User: The target is phosphoenolpyruvate--glycerone phosphotransferase from Streptomyces.

Target sequence: MTPLVGIVLVSHSAEIALGVKSLVEQLGCGRVVVATAGGTDDGRMGTSYSGVLDALRTADAGAGVLVLPDLGSSVLTARLVLEDHPGTHAVMADAPFVEGAVAATVTAASGADLSTVVKEAEEARHISKF

Starting minibinder: QTFIELIAEAAAEGGEERRRNLIEALKFAFRKLSNAEDRLAEMLEEGEADEEEIREMLREVRSDMRLILAVIEELESQ

Predicted structure:
Amino acid sequence: MTPLVGIVLVSHSAEIALGVKSLVEQLGCGRVVVATAGGTDDGRMGTSYSGVLDALRTADAGAGVLVLPDLGSSVLTARLVLEDHPGTHAVMADAPFVEGAVAATVTAASGADLSTVVKEAEEARHISKF
Amino acid sequence: QTFIELIAEAAAEGGEERRRNLIEALKFAFRKLSNAEDRLAEMLEEGEADEEEIREMLREVRSDMRLILAVIEELESQ
Repeated sequence: MTPLVGIVLVSHSAEIALGVKSLVEQLGCGRVVVATAGGTDDGRMGTSYSGVLDALRTADAGAGVLVLPDLGSSVLTARLVLEDHPGTHAVMADAPFVEGAVAATVTAASGADLSTVVKEAEEARHISKF
Repeated sequence: QTFIELIAEAAAEGGEERRRNLIEALKFAFRKLSNAEDRLAEMLEEGEADEEEIREMLREVRSDMRLILAVIEELESQ
């Protein structure tokens, strides 16, 4: 019963986050907790500080959390949340959003530790799309 | 190894039901990204502030949509 690294997807769009979550959950075969933070509290484009914090708490099973923001205000919001909560075992990855989410989830599903999950997510920048 | 090949290998390992579930998840993701693209395009036409950030978001979501569509086409051709 070893906990797995959790994944937090942070996007300016609730719909983008939900779509990517659904895809990576299929790839992880339901073994990895994937939580999302997308859109503002009232459902508009943007990123919610409290949404990111809630997602961190949801995804943390005790083995740490990889945080993957898409771009823009999502990066800033995620950084602020992590800076404000330094006791959280969470690391923000600099990775392409979809490719990184796939790599992170598959790696987490294998039982790898947080540093390995982060490394594999960031290495996704070298995977050709086509 | 390409991203398409990575997903196709995962689909092959699980048989027909897994392949079908992955295709459904990919189509769901495509629809969600398409909805986001529509909203971003509307924001750009309305002259929302920070036009440059909106254009960057559009480029990213369109790139992701093309990737997802290519994976769907690969899986359906098998």

All structures and outcomes here are computed predictions, with nothing measured in a lab.

The first design changes the binder by N21W, A29P and K32R. In helix 2, N21 grazes target Q26, A29 rests on target G19, and K32 lies against target E15 and G19. Would you keep this variant or drop it?

Reply: Drop it; predicted binding suffers badly. No reliable bound structure emerges, so there are no new contacts to read. Proline lacks the backbone NH that a helix uses for hydrogen bonding, which makes A29P a suspect, though the three changes aren't separated.

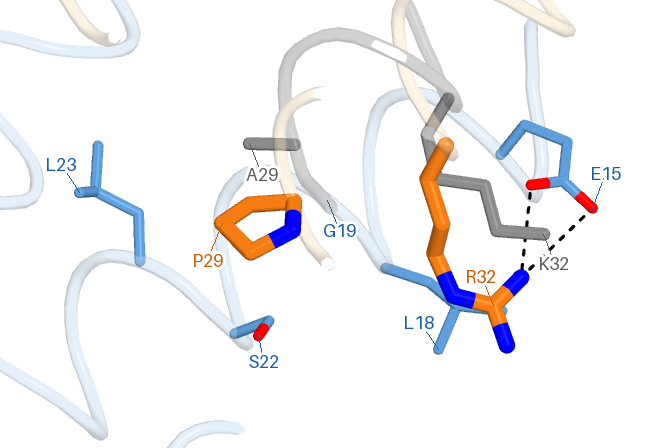
Binder changes K32R and A29P near target E15, G19 and S22, with old side chains gray, new ones orange and target residues blue. Throughout, dashed lines are the polar contacts of just the one model drawn; the text follows the consensus of the predictions, so the two can differ.

User: Next come I4Y, A25L and L26V. Binder I4 touches target F130, while binder A25 and L26 meet target Q26 and L23, respectively. Do these changes impair binding?

Reply: Yes, modelled binding is severely impaired, and the binder's placement becomes uncertain. Leucine may crowd position 25, or the shorter, branched valine may fit poorly against target L23, but the tyrosine could also be responsible.

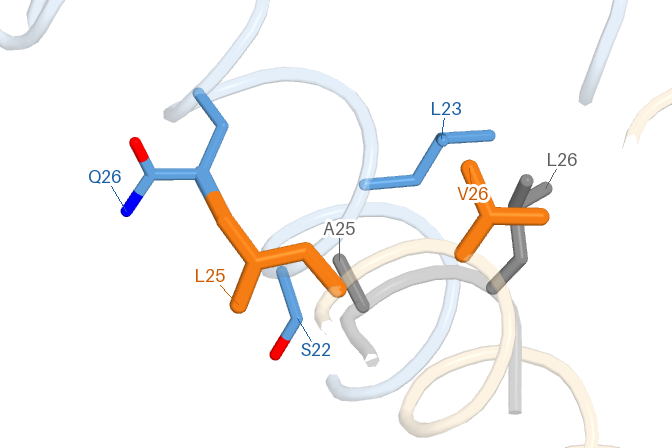
Binder changes A25L and L26V beside target S22, L23 and Q26.

User: Consider I4T, F28Y and A36L. Binder I4 contacts target F130, binder F28 covers target L18, G19 and S22, and binder A36 sits against target I16. Does complementarity improve?

Reply: No, predicted binding worsens greatly, with no dependable complex to inspect. Alanine often suits places where helices approach closely, so leucine at 36 may be too large. Its effect can't be told apart from the other two.

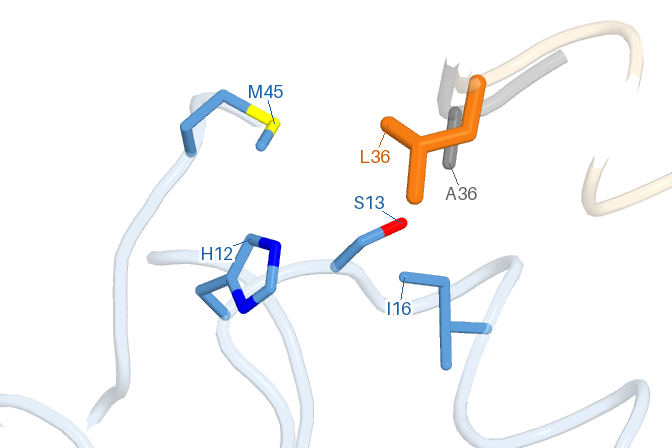
Binder change A36L among target H12, S13, I16 and M45.

User: Do R18W, L22F and N35Y help or hurt? Binder R18 hydrogen-bonds to the backbone of target Q26, binder L22 touches target Q26 and L27, and binder N35 hydrogen-bonds to target E15.

Reply: They hurt computed binding a great deal. Binder W18 reaches target L27, F22 adds target L23, and Y35 still touches target E15, but both hydrogen bonds disappear. Binder I7 also loses target L27, and binder R39 loses target M45. The added aromatic bulk may disturb the fit without repaying the lost polar contacts.

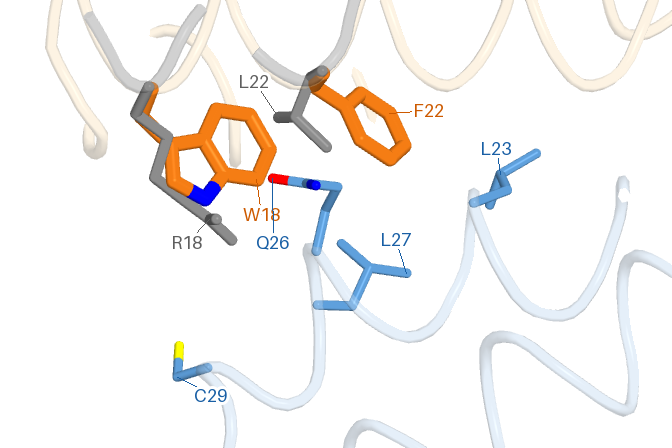
Binder changes L22F and R18W near target L23, Q26 and L27.

User: In helix 3, binder M57 lies against target H12, and binder S63 only brushes target K129. Would you keep or drop a design with M57K and S63E?

Reply: Drop it; binding is expected to suffer. Binder K57 still touches target H12, while E63 has no stable partner on the target. A charge at 57 may be costly to shield from water, although S63E could contribute too.

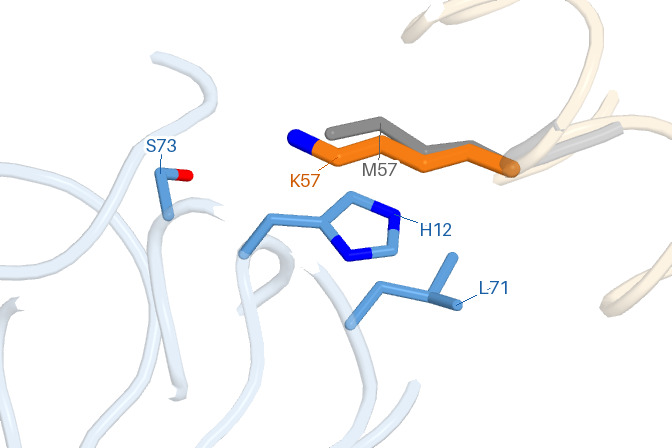
Binder change M57K beside target H12, L71 and S73.

User: Do L6M, V61Y and S63Q impair binding? Binder V61 contacts target I16, while binder L6 and S63 just skim target V102 and K129, respectively.

Reply: Yes, predicted binding falls sharply, and no convincing bound arrangement appears. Replacing valine with tyrosine is the biggest jump in size, so crowding near target I16 is a plausible but unproven cause.

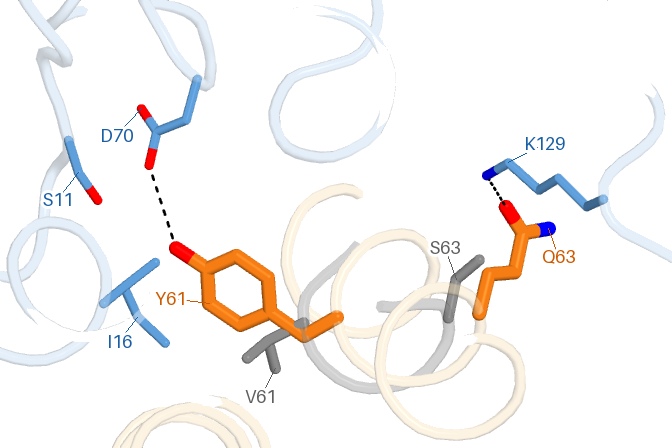
Binder changes V61Y and S63Q with target S11, I16, D70 and K129.

User: Now take F3K, R39Y and M57F. Binder F3 rests on target E99 and V102, and its backbone hydrogen-bonds to that of target S128. Binder R39 touches target M45, and binder M57 touches target H12. Is the fit better?

Reply: No, modelled binding is far worse, and the complex is too uncertain to describe. Lysine at 3 removes a ring from a partly nonpolar patch, which may outweigh any attraction to target E99. The result doesn't judge any one change individually.

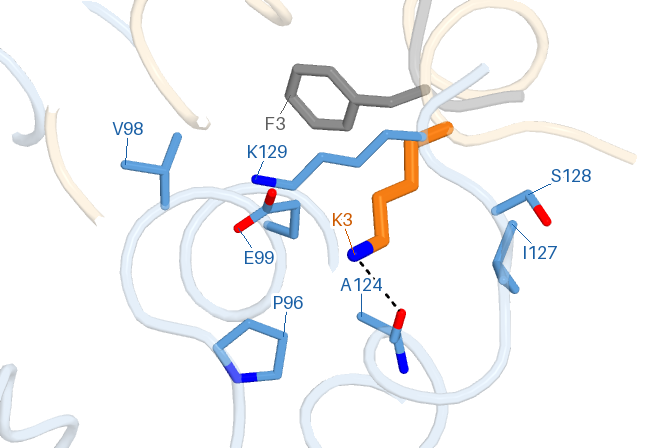
Binder change F3K near target V98, E99, S128 and K129.

User: Does pairing L22T with A25L help or hurt? Binder L22 lies across target Q26 and L27, and binder A25 also meets that Q26.

Reply: It hurts predicted binding severely, leaving no trustworthy placement. Both designs containing A25L fare badly, which suggests limited room there. Neither tests it alone, however, and threonine at 22 also gives up nonpolar surface.

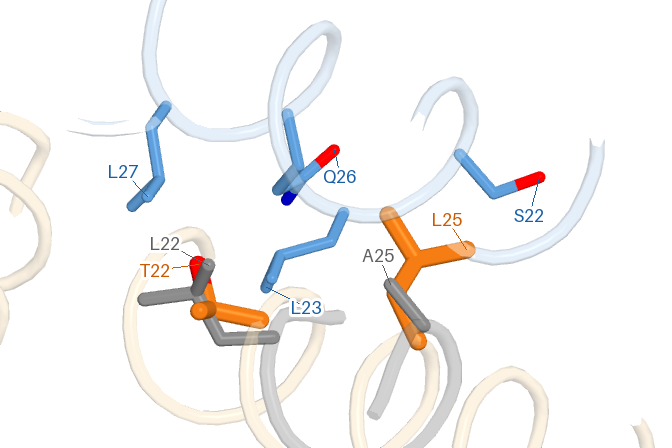
Binder changes A25L and L22T beside target S22, L23, Q26 and L27.

User: Would you keep or drop R31E with M57F? Binder R31 makes no lasting contact with the target, and binder M57 touches target H12.

Reply: Keep it; predicted binding improves, and this becomes the parent sequence. Binder F57 contacts target H12, I16, D70 and L71, although binder V61 loses target I16. E31 has no stable target contact either. The ring probably fills this site more fully than methionine, but an indirect effect of R31E remains possible. The earlier loss with M57F therefore likely involves its companion changes.

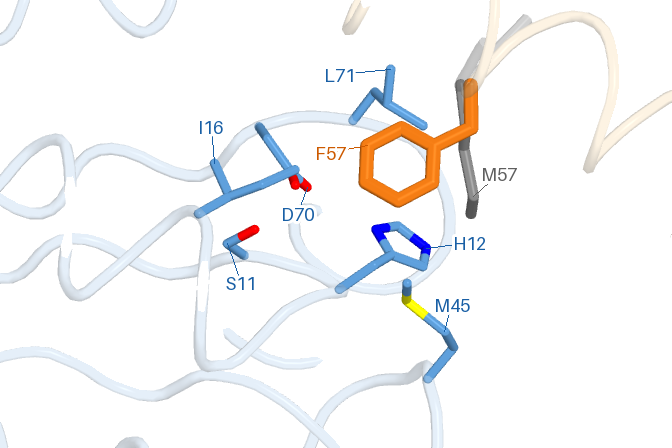
Binder change M57F among target H12, I16, D70 and L71.

User: Binder A29 sits on target G19. Does A29V alone impair binding?

Reply: No; computed binding is left essentially intact. Binder V29 adds target L23, while binder A25 loses target Q26 and binder K32 loses target G19. The gains and losses may cancel, and the parent sequence keeps alanine.

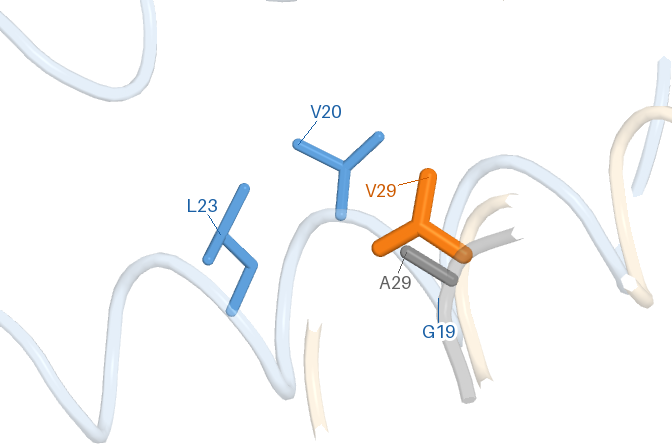
Binder change A29V facing target G19, V20 and L23.

User: In the parent sequence, binder N21 grazes target Q26 and binder L22 contacts target L27. Do N21S and L22H improve complementarity?

Reply: No, predicted binding worsens. Binder S21 remains marginal, H22 touches target Q26 and L27, and contacts shift around the binder's N-terminus. Binder I7 also loses target L27. Polar histidine may suit that target leucine less well, though the contacts alone don't settle it.

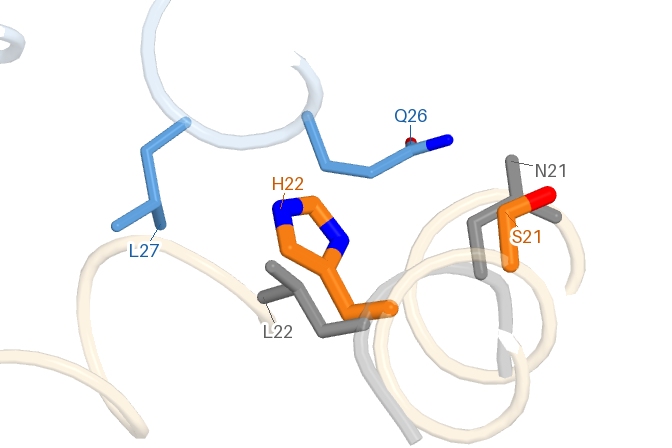
Binder changes L22H and N21S near target Q26 and L27.

User: Do A25I, L26M and L67A help or hurt? Binder A25 touches target L23 and Q26, binder L26 shares that L23, and binder L67 meets target E99 and K129.

Reply: They hurt heavily in the prediction, which finds no reliable way to seat the binder. Isoleucine may overfill position 25, and alanine at 67 may leave a gap. Neither explanation is tested separately.

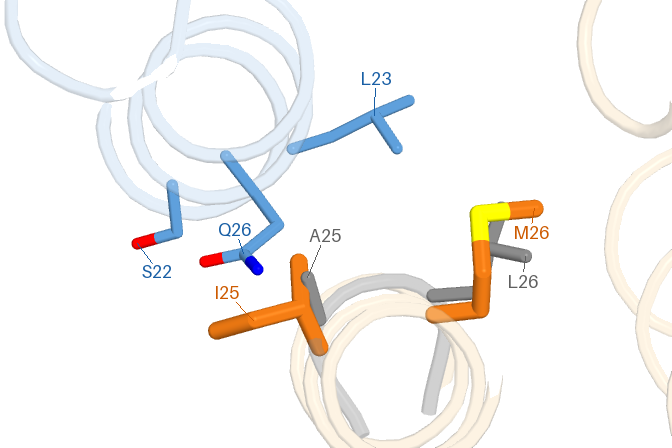
Binder changes A25I and L26M beside target S22, L23 and Q26.

User: What about L67M alone, replacing the binder leucine that lies against target E99 and K129? Keep it or drop it?

Reply: Keep it; modelled binding improves, and L67M joins the parent sequence. Binder M67 retains both contacts and reaches target V98. Binder F3 also gains V98, binder L6 gains target V102, and binder Q1 forms a backbone hydrogen bond with target S128, while binder I4 loses target F130. Flexible, unbranched methionine probably fits more deeply and lets the N-terminus settle alongside.

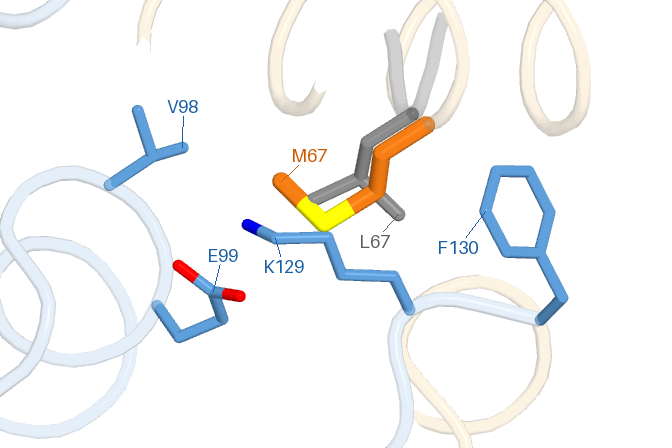
Binder change L67M with target V98, E99, K129 and F130.

User: Do F3N, R18V and K32Y impair binding? Binder F3 now covers target V98, E99 and V102. Binder R18 hydrogen-bonds to the target backbone at Q26 and L27, and binder K32 forms a salt bridge with target E15.

Reply: Yes, binding is predicted to be much weaker, with no credible bound structure. The ring, the arginine's hydrogen bonds and the salt bridge go together. Losing F3 is a reasonable suspect, given the similar result for the design containing F3K.

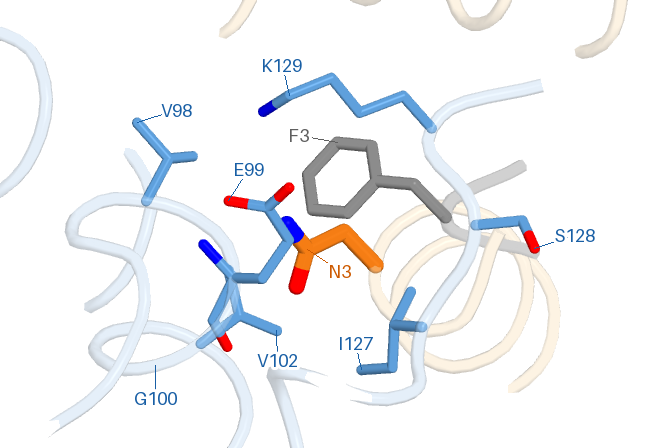
Binder change F3N, with the variant laid onto the earlier design's pose, near target V98, E99, V102 and S128.

User: Take F3H, N21Q and F28D. Binder F3 occupies that same patch, N21 skims target Q26, and F28 spans target L18, G19 and S22. Does complementarity improve?

Reply: No, computed binding worsens greatly. Binder H3 hydrogen-bonds to the target backbone at A124 and I127 but leaves target V98 and V102. Binder Q21 hydrogen-bonds to target Q26, while D28 hardly reaches target S22. The new hydrogen bonds apparently can't replace the nonpolar surface that the phenylalanines bury.

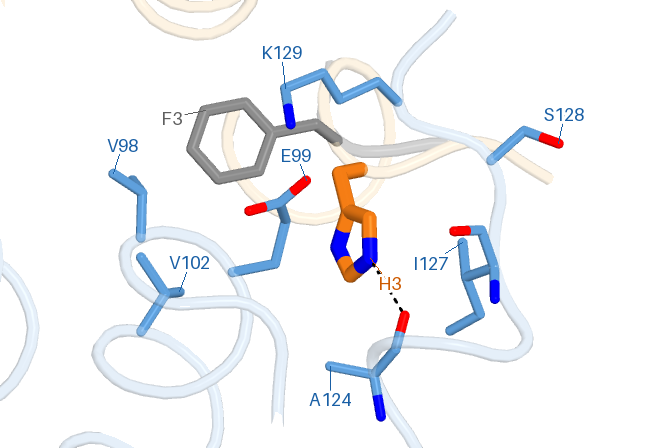
Binder change F3H among target V98, E99, V102, A124 and I127.

User: Do T2S, A10L and R18L help or hurt? Binder T2 touches target F130, A10 scarcely reaches target L27, and R18 hydrogen-bonds to the target backbone at Q26 and L27.

Reply: They help predicted binding, and all three enter the parent sequence. Binder S2 keeps target F130, L10 contacts target L27 and V106, and L18 lies against target Q26 without the old hydrogen bonds. Binder I7 shifts from target L27 to V102, which binder L6 leaves. The added nonpolar contact at 10 is a plausible source of the gain, but the credit belongs to the set.

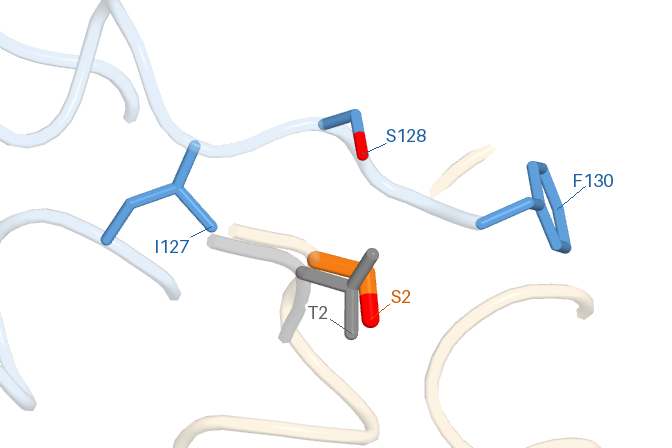
Binder change T2S near target I127, S128 and F130.

User: Binder K32 now rests against target E15 and G19. Would you keep or drop K32A?

Reply: Either way; expected binding hardly shifts, and the parent sequence retains lysine. Binder A32 still touches target E15. Elsewhere, binder E53 gains target G72, while binder A25 and F28 lose target Q26 and L18, respectively. The lysine's length and charge seem to add little here.

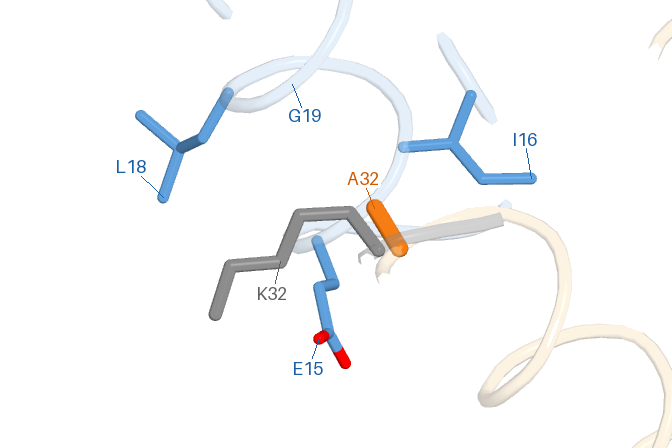
Binder change K32A beside target E15, I16, L18 and G19.

User: Binder A29 still sits on target G19. Does A29V impair binding in this newer parent sequence?

Reply: No; predicted binding stays about the same, and the change isn't carried forward. Binder V29 again adds target L23, but binder A25, K32 and F57 lose target Q26, G19 and D70, respectively. Valine seems to fit only by trading contacts.

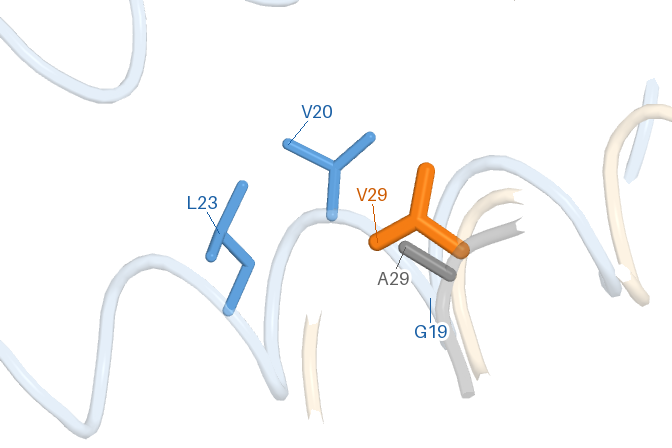
Binder change A29V next to target G19, V20 and L23.

User: Which design is best overall?

Reply: The one carrying T2S, A10L, R18L, R31E, M57F and L67M, which is predicted to bind far better than the starting minibinder.

Its sequence: QSFIELIAELAAEGGEELRRNLIEALKFAFEKLSNAEDRLAEMLEEGEADEEEIREFLREVRSDMRMILAVIEELESQ

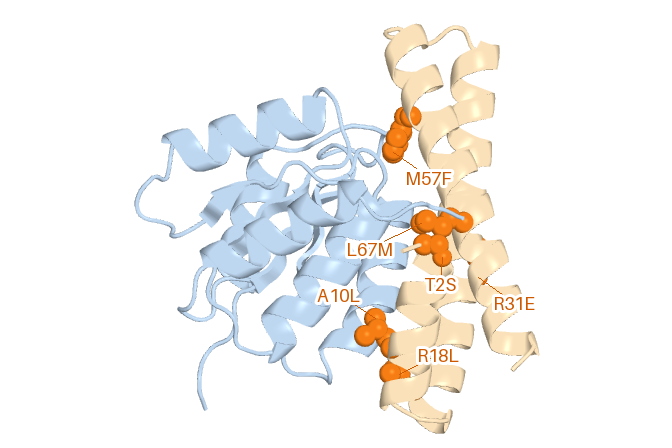
The whole final complex, with the target pale blue, the binder pale orange and side chains that differ from the start as orange spheres.

User: What does this target want from a binder?

Reply: The predictions favor nonpolar side chains sized to each patch. Binder F3 and a flexible M67 share target V98 and E99, and an aromatic F57 sits among target H12, I16, D70 and L71. Binder leucines at 10, 18, 22 and 26 cover the region of target L23, Q26, L27 and V106, while binder F28 spans target L18, G19 and S22. Hydrogen bonds complete the interface, from the binder's N-terminal backbone to target S128, binder N35 to target E15, and binder E53 to target H12 and S73.

Binder position 29 accepts alanine or valine, and 32 accepts lysine or alanine. The predictions disfavor polar or charged replacements at binder 3, 22, 28 and 57, extra bulk at 25, 36 and 61, and proline within helix 2. Those cautions come from combined changes and remain tentative, and only L67M shows a predicted gain on its own.